Mutating a minibinder against a BlaI/MecI/CopY family transcriptional regulator

Target sequence: MASNTHDPAELGELERDILSIVWRLGMVTADKAREELNRPLKDSTVRTVLRRLEEKGYLTHTVDDRTFIYKPAESRQRVAGRAAKRIVDWFCDGSVEALLVGMVDSKVLDQAELQRLATRISDAQKQSAKRNTSGENKREAKR

Starting binder sequence: SRPLTSEEVDDRFALFLMRQAARVDRTLAARRARGGGAPFTEAERRELESVLQDVIYGFRDYLEAKEALQ

Computed backbone of the complex, before any changes:
């Protein structure tokens, strides 16, 4: 039973806390991450979590004078965007419209919520297209 | 306790979305392990529907939290 590299990214509470610290600070050592936690943890525990986050693709490190300095492998916004895209791709074959219509049909959304979500998604897609280097997925954006 | 900062709200939402994507990936991996092209079990379909519902309400909660910080 191996912890595979594609573990569905289910993060425990400690893993989430440490990832948030790295996002906020931009770069951390294990000592700094430990200092930022509100819990009395051993250095080895924090180092293990940092290594696991790197194995899962959320962090990378550089070495400065034999000390690992961890930083995000990509920005919080890109991580969130990729997670959102994977969800949309599965449920909607890349169509945000199909997702939202399904939710209205099941009464999970009302019309006002649908309009707000559509606007937010449209704004996010405009931001991605404006950058245009990381979003070369040929997914259809429905107007 | 004190209110969350805008960055804390963004952090929580990003982690929330990562968790939902992981639920989808795990469900798809379970189906793939049963053989390519296998249909979803009833439990797998319920999990995917739950993910979809959680995403929509989570996004609404996120928008409300951001609005409250204005």
């Amino acid at each position: 039973m191996a912890s595979n590299t594609h573990d569905p990214a289910e993060l425990g509470e400690l893993e989430r806390d440490i990832l948030s610290i790295v996002w906020r600070l931009g770069m951390v050592t294990a000592d700094k991450a430990r200092e930022e936690l509100n819990r009395p943890l051993k250095d080895s525990t924090v180092r293990t979590v940092l290594r696991r986050l790197e194995e899962k693709g959320y962090l990378t490190h550089t070495v400065d004078d034999r000390t690992f300095i961890y930083k995000p492998a990509e920005s919080r916004q890109r991580v969130a965007g990729r997670a959102a895209k994977r969800i949309v791709d599965w449920f909607c074959d890349g169509s945000v419209e199909a997702l939202l219509v399904g939710m209205v049909d099941s009464k999970v959304l009302d019309q006002a919520e649908l309009q707000r979500l559509a606007t937010r998604i449209s704004d996010a897609q405009k931001q991605s297209a404006k950058r245009n280097t990381s979003g070369e997925n040929k997914r259809e954006a429905k107007r | 306790s004190r209110p969350l900062t805008s960055e804390e709200v963004d952090d929580r939402f990003a982690l929330f979305l990562m968790r939902q994507a992981a639920r989808v990936d795990r469900t798809l991996a379970a189906r793939r392990a049963r053989g390519g092209g296998a249909p979803f079990t009833e439990a797998e379909r319920r999990e995917l529907e739950s993910v979809l519902q959680d995403v929509i309400y989570g996004f609404r909660d996120y928008l409300e939290a951001k609005e409250a910080l204005q």

All structures and binding effects described here are computed estimates that would need confirming by experiment.

1. The starting binder is the first working design. Its Leu28 rests on target Trp90, and its Ile56 on target Met103, Val108 and Leu109. Would ordering Leu28→Trp + Ile56→Tyr be expected to give a better binder? Result: No, a roughly equivalent one is predicted, and the working design stays. The variant cannot be placed reliably on the target, so contacts do not show whether the mutations are each neutral or offset one another.

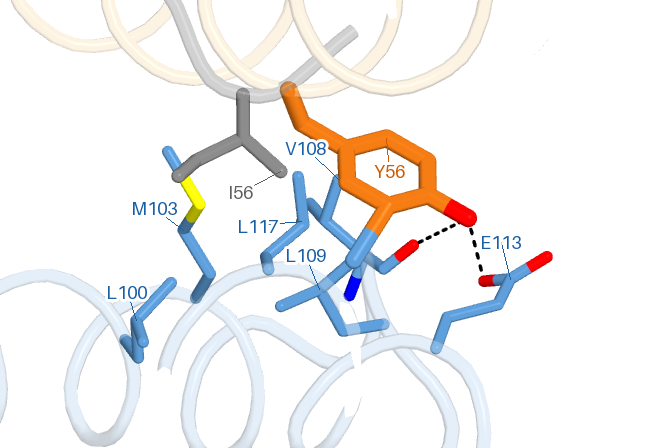
Ile56→Tyr near target Met103, Val108 and Leu109, with the old side chain gray, the new one orange and target residues blue. Only one of the repeated predictions is pictured each time, with dashes for its possible hydrogen bonds; the text goes by what most predictions agree on, which may be fewer bonds.

2. Gln53, in the binder's second helix, touches target Val108. Is any binding penalty predicted for Gln53→Tyr? Result: None, and no bonus either, so Gln53 stays. Where the ring would sit is uncertain, but the tie suggests that little depends on having glutamine here.

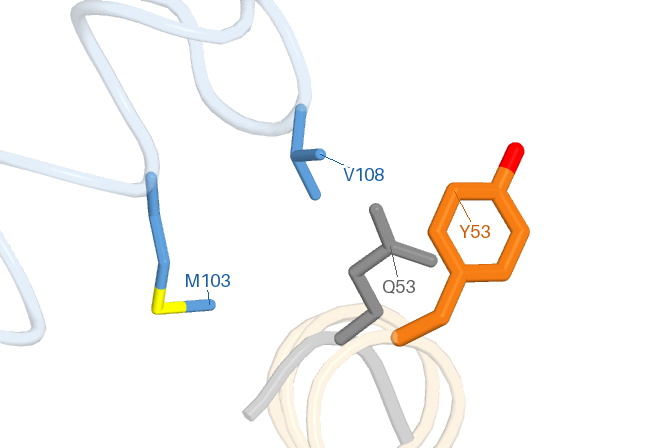
Gln53→Tyr with target Met103 and Val108.

3. Ala14, in the binder's first helix, lies against target Trp23 and Arg76. What verdict does Ala14→Leu earn? Result: Unfavourable; predicted binding goes down, and Ala14 is kept. No dependable model of the complex emerges. A methyl group may be all that fits comfortably against these large target side chains.

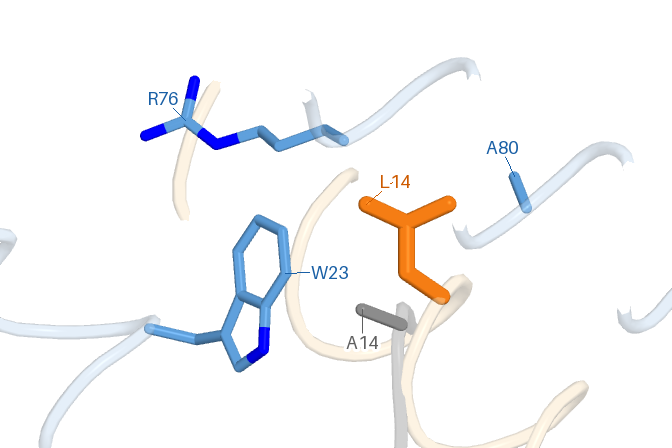
Ala14→Leu with target Trp23, Arg76 and Ala80.

4. Val24, in the binder's first helix, contacts target Trp90. Is Val24→Ile worth synthesizing if the goal is tighter binding? Result: Yes, likely worth it; predicted binding is far better, and this becomes the working design. Ile24 keeps target Trp90 and also reaches Ile87 and Phe91, so its extra carbon probably fills out the fit to this hydrophobic patch. Elsewhere, binder Gln20 now meets target Ile87, and binder Ala22 meets target Glu10.

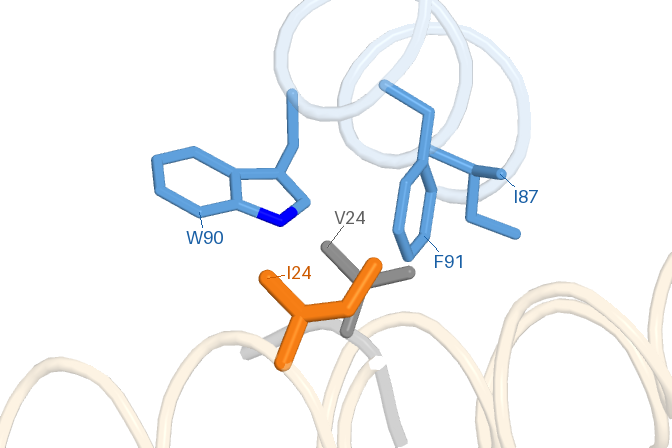
Val24→Ile with target Ile87, Trp90 and Phe91.

5. Arg60, in the binder's second helix, leans on target Val108 and hydrogen-bonds to its backbone. Does the Arg60→Asp variant lose predicted affinity? Result: Yes, a great deal, so Arg60 stays. The variant's placement is unresolved. Aspartate is short and cannot donate a side-chain hydrogen bond as arginine does, and its charge may also repel target Glu113, which pairs with binder Arg60 in the starting design.

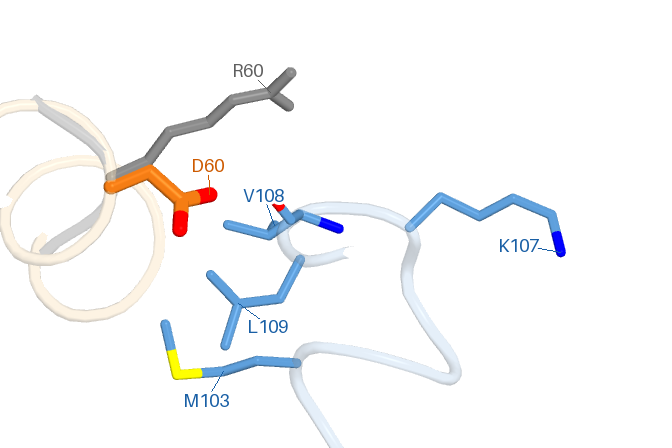
Arg60→Asp, laid onto the working design's pose, with target Met103, Lys107, Val108 and Leu109.

6. Ala22, in the binder's first helix, sits against target Ala9 and Glu10. Is Ala22→Ile predicted to make the better binder? Result: No, it is predicted far worse and is dropped. There is no trustworthy bound arrangement to inspect, but a bulky, branched side chain plausibly crowds this stretch near the target's N-terminus.

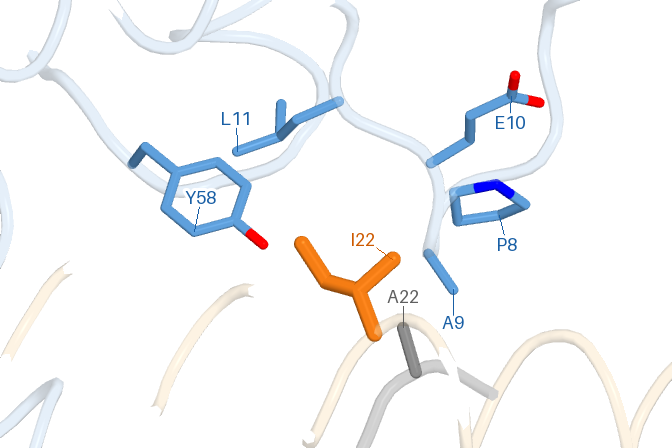
Ala22→Ile with target Pro8, Ala9, Glu10, Leu11 and Tyr58.

7. Tyr62, in the binder's second helix, has no consistent contact with the target. Would ordering Tyr62→Trp be expected to give a better binder? Result: No, a worse one is predicted, and Tyr62 remains. Trp62 only grazes target Arg120, so the larger ring adds little interface. The contacts do not explain the decline.

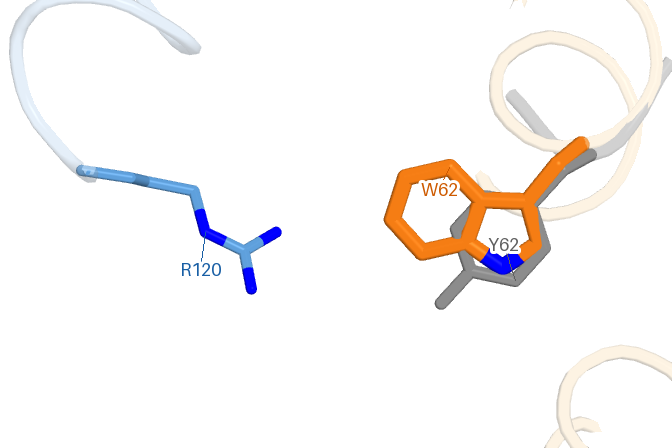
Tyr62→Trp with target Arg120.

8. Val55, in the binder's second helix, presses on target Ile87. Is any binding penalty predicted for Val55→Ile? Result: Yes, a large one, so Val55 stays. The variant has no well-defined position on the target. The same substitution helps at binder position 24, but here the packing may already be too snug for another carbon.

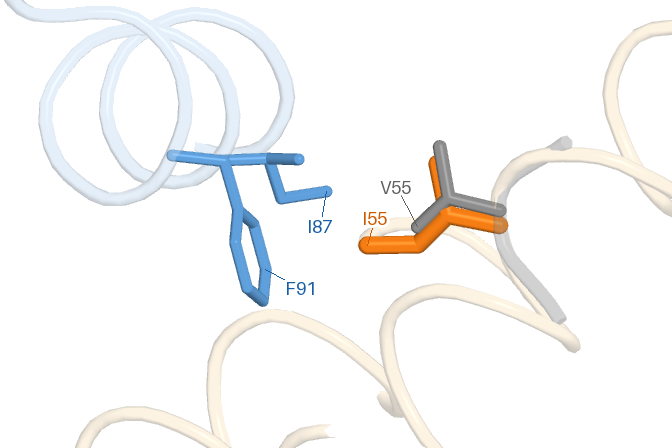
Val55→Ile, laid onto the working design's pose, with target Ile87 and Phe91.

9. In the binder's first helix, Asp10 touches target Arg76, while Leu15 touches target Arg16, Leu19 and Trp23. What verdict does Asp10→Tyr + Leu15→Lys earn? Result: Neutral; predicted binding is about flat, and neither mutation is kept. Tyr10 lies against target Arg76 and Gln77, and Lys15 meets target Arg16 and Ser20 and forms a salt bridge with Asp17. Binder Met18 gains target Arg16, and binder Arg19 pairs with target Glu13. However, binder Asp11 loses its packing against target Trp23 and Arg76, and binder Ala14 also leaves Trp23. The new charge pairs may merely compensate for the lost packing.

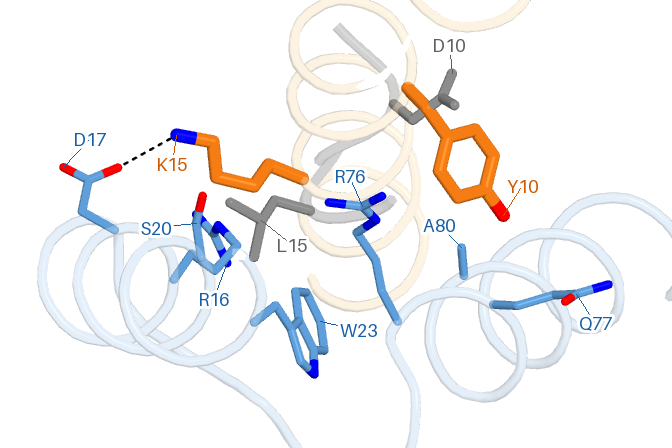
Asp10→Tyr + Leu15→Lys with target Arg16, Asp17, Ser20, Trp23, Arg76 and Gln77.

10. Asp25, in the binder's first helix, lies against target Arg86 and forms a salt bridge with it, while binder Tyr62 has no lasting target partner. Is Asp25→Phe + Tyr62→Trp worth synthesizing for tighter binding? Result: No, it is predicted to bind far worse and is set aside. Its contacts cannot be assigned with confidence. Tyr62→Trp alone does less harm in step 7, so losing the salt bridge probably adds to the damage.

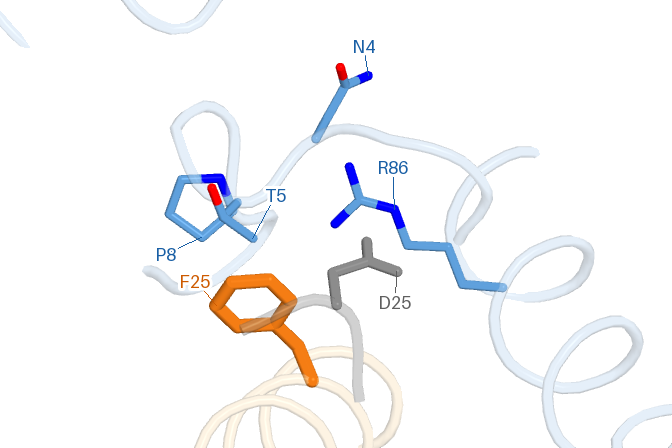
Asp25→Phe with target Asn4, Thr5, Pro8 and Arg86.

11. Binder Val55 still sits against target Ile87. Does the Val55→Lys variant lose predicted affinity? Result: Yes, the computed loss is large, and the working design is unchanged. No reliable complex is obtained. Lysine would bring a long, charged side chain to a hydrophobic contact, and together with step 8 this suggests a site suited to something both compact and nonpolar.

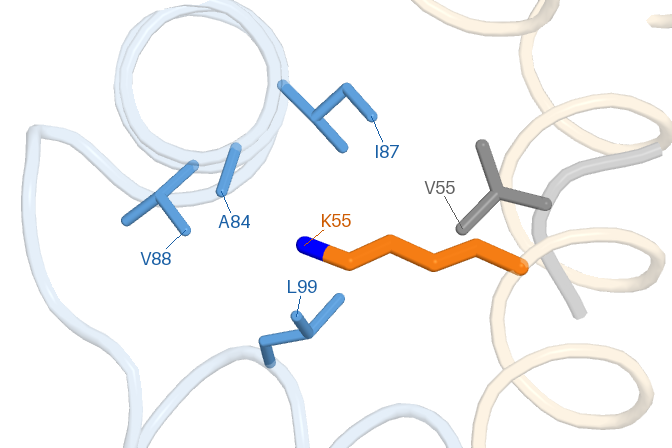
Val55→Lys with target Ala84, Ile87, Val88 and Leu99.

12. Binder Ala22 touches target Ala9 and Glu10, while binder Tyr62 holds no regular contact with the target. Is Ala22→Val + Tyr62→Ile predicted to make the better binder? Result: No, it is predicted worse, and neither mutation is carried forward. Val22 keeps target Glu10 but loses Ala9, and Ile62 finds no steady partner. A poor fit for branched residues at position 22 would agree with step 6, although either mutation could be responsible.

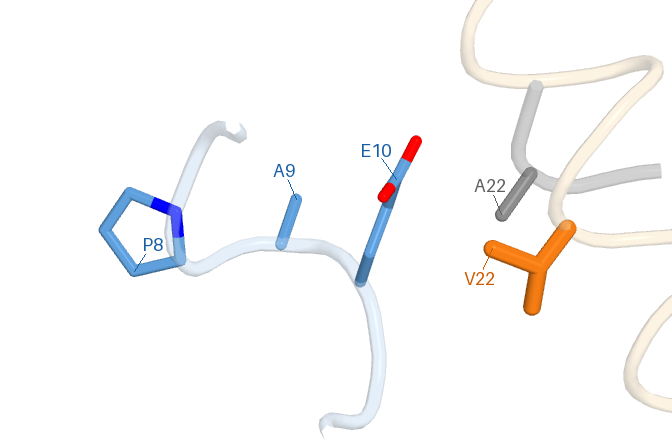
Ala22→Val with target Pro8, Ala9 and Glu10.

13. Met18, in the binder's first helix, nestles among target Leu11, Trp23, Tyr58 and Val79. Would ordering Met18→Leu be expected to give a better binder? Result: No, an about equivalent one is predicted, so Met18 stays. Leu18 retains only target Tyr58 and Val79, and binder Arg26 loses its salt bridge to target Glu10. The retained hydrophobic contacts may be the ones that matter most here.

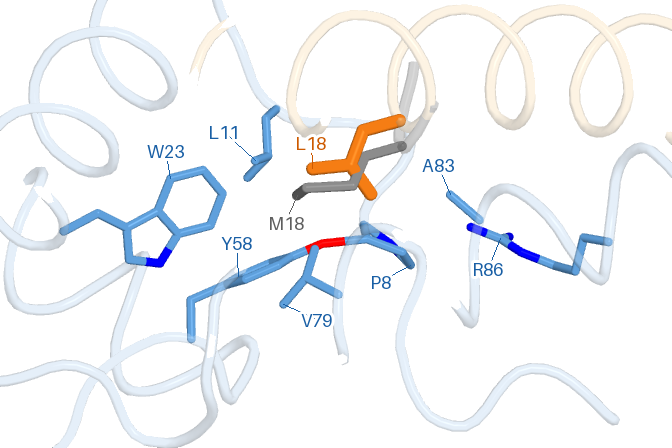
Met18→Leu with target Leu11, Trp23, Tyr58 and Val79.

14. Binder Asp10 lies alongside target Arg76. Is any binding penalty predicted for Asp10→Trp? Result: Yes, a heavy one, and Asp10 is retained. The bound geometry is uncertain. Losing a negative charge beside arginine may contribute, but tyrosine is tolerated here in the paired mutation of step 9, so tryptophan's size or shape may also be at fault.

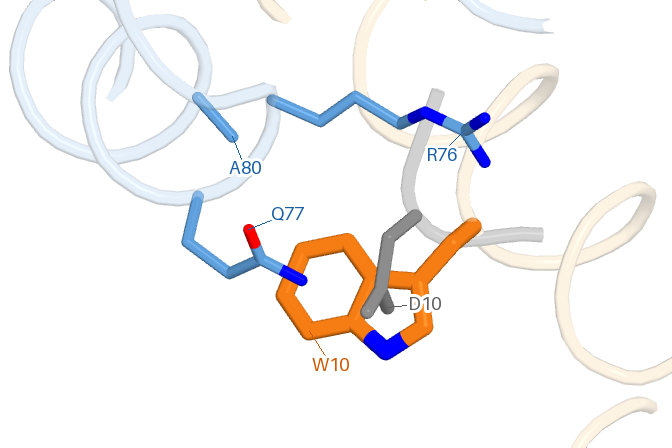
Asp10→Trp with target Arg76, Gln77 and Ala80.

15. Binder Tyr62 still makes no persistent contact across the interface. What verdict does Tyr62→Gln earn? Result: Neutral; computed binding is essentially flat, and Tyr62 stays. Gln62 does not engage the target steadily either. An aromatic ring seems unnecessary here, though step 7 shows that the position is not indifferent to every replacement.

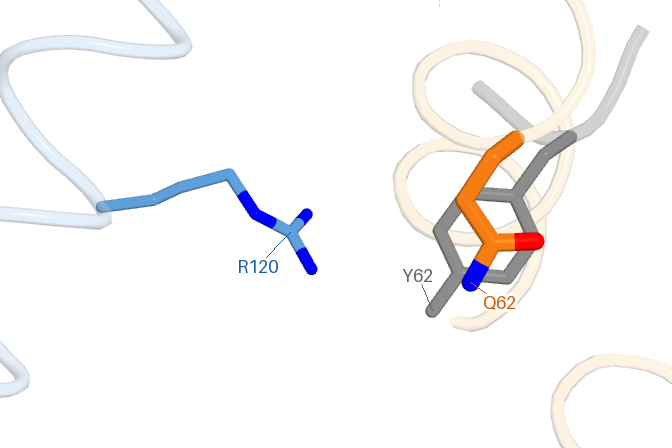
Tyr62→Gln with target Arg120.

16. Ile56, in the binder's second helix, now touches target Met103 and Val108. Is Ile56→Tyr on its own worth synthesizing for tighter binding? Result: Yes, likely worth it; predicted binding improves, and the mutation joins Ile24 in the working design. Tyr56 keeps those partners and extends to target Leu99, Gly102 and Ser106, while binder Phe59 gains target Leu99. The ring probably covers more of the target helix, where glycine leaves room. The tie in step 1 involves a binder with Trp28 and Val24, and either difference could mask the benefit.

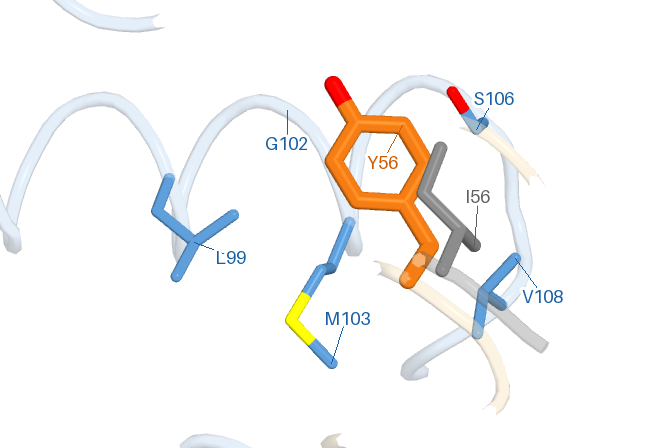
Ile56→Tyr with target Leu99, Gly102, Met103, Ser106 and Val108.

17. Leu52, in the binder's second helix, rests on target Phe91. Does the Leu52→Phe variant lose predicted affinity? Result: Yes, by a wide margin, so Leu52 stays. Phe52 touches target Phe91 and Leu99, but the binder shifts: its Tyr56 loses target Leu99 and Gly102, and its Tyr57 loses target Val108. The larger side chain appears to win its new contact by displacing its neighbours.

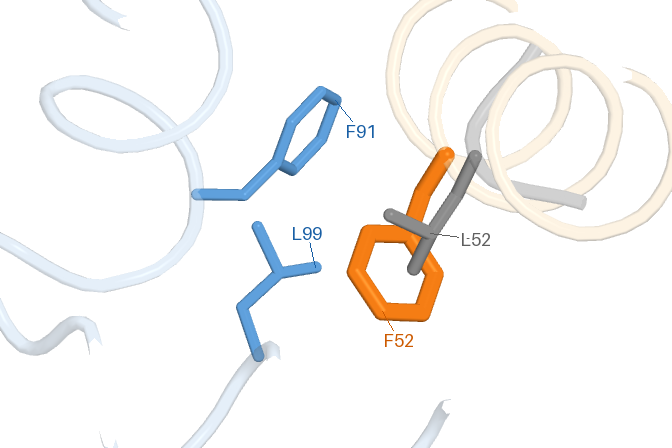
Leu52→Phe with target Phe91 and Leu99.

18. Leu15, in the binder's first helix, now contacts target Arg16 and Trp23, and Phe59, in its second, contacts target Leu99 and Met103. Is Leu15→Phe + Phe59→Ile predicted to make the better binder? Result: Yes, it is predicted far better, and both mutations enter the working design. Phe15 adds target Leu11 and Leu19 to the existing contacts, while Ile59 keeps the same partners as before. Binder Asp11 gains a hydrogen bond to target Ser20, and binder Glu67 loses a salt bridge to target Arg116. Fuller hydrophobic packing around Phe15 is a plausible contributor, but neither mutation is tested alone, so the credit belongs to the pair.

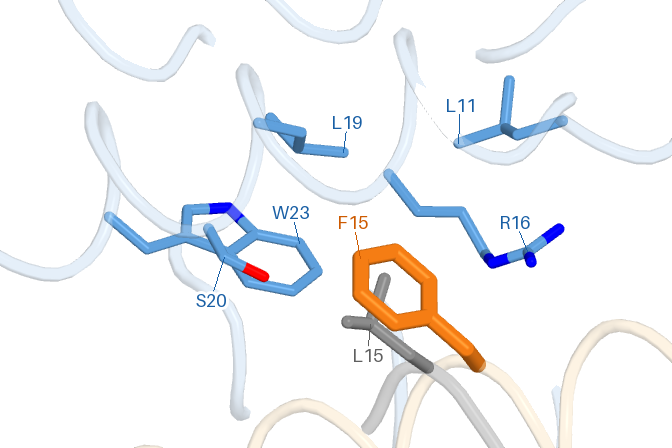
Leu15→Phe with target Leu11, Arg16, Leu19, Ser20 and Trp23.

The best design of the series carries Leu15→Phe + Val24→Ile + Ile56→Tyr + Phe59→Ile. It is predicted to bind far better than the starting binder, and its interface is modelled with confidence.

Final binder sequence: SRPLTSEEVDDRFAFFLMRQAARIDRTLAARRARGGGAPFTEAERRELESVLQDVYYGIRDYLEAKEALQ

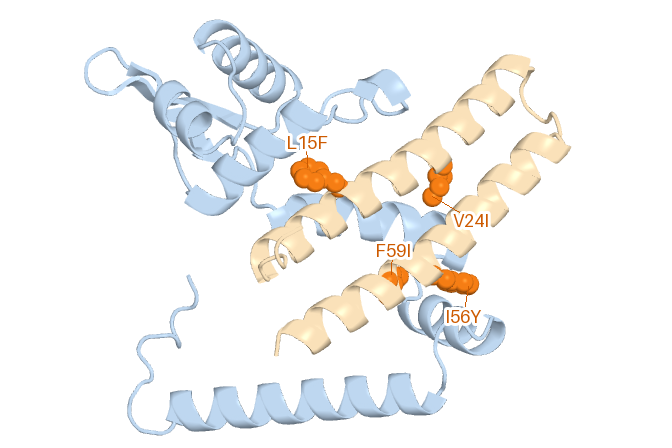
The whole final complex, with the target pale blue, the binder pale orange and the side chains that differ from the start as orange spheres.

For this target, the predictions favour closely fitted hydrophobic side chains in three areas. Target Ile87, Trp90 and Phe91 suit isoleucine at binder position 24, supported by binder Leu52 and Val55. The target surface from Leu99 to Val108 suits tyrosine at binder position 56, beside a hydrophobic residue at 59. The patch formed by target Leu11, Leu19, Trp23, Tyr58 and Val79 takes methionine or leucine at binder position 18 and phenylalanine at 15, the latter favoured in combination with binder Ile59.

Around these areas, the predictions favour keeping binder Asp10 and Asp11 by target Arg76, binder Asp25 by target Arg86, and binder Arg60 by target Val108. They favour alanine over the larger residues tried at binder positions 14 and 22, and show no gain from the changes tried at 62. The binder residues they most clearly disfavour are tryptophan at 10, isoleucine at 22, phenylalanine at 52, isoleucine or lysine at 55, and aspartate at 60. Added bulk appears to pay where it reaches more hydrophobic surface without dislodging the neighbouring contacts.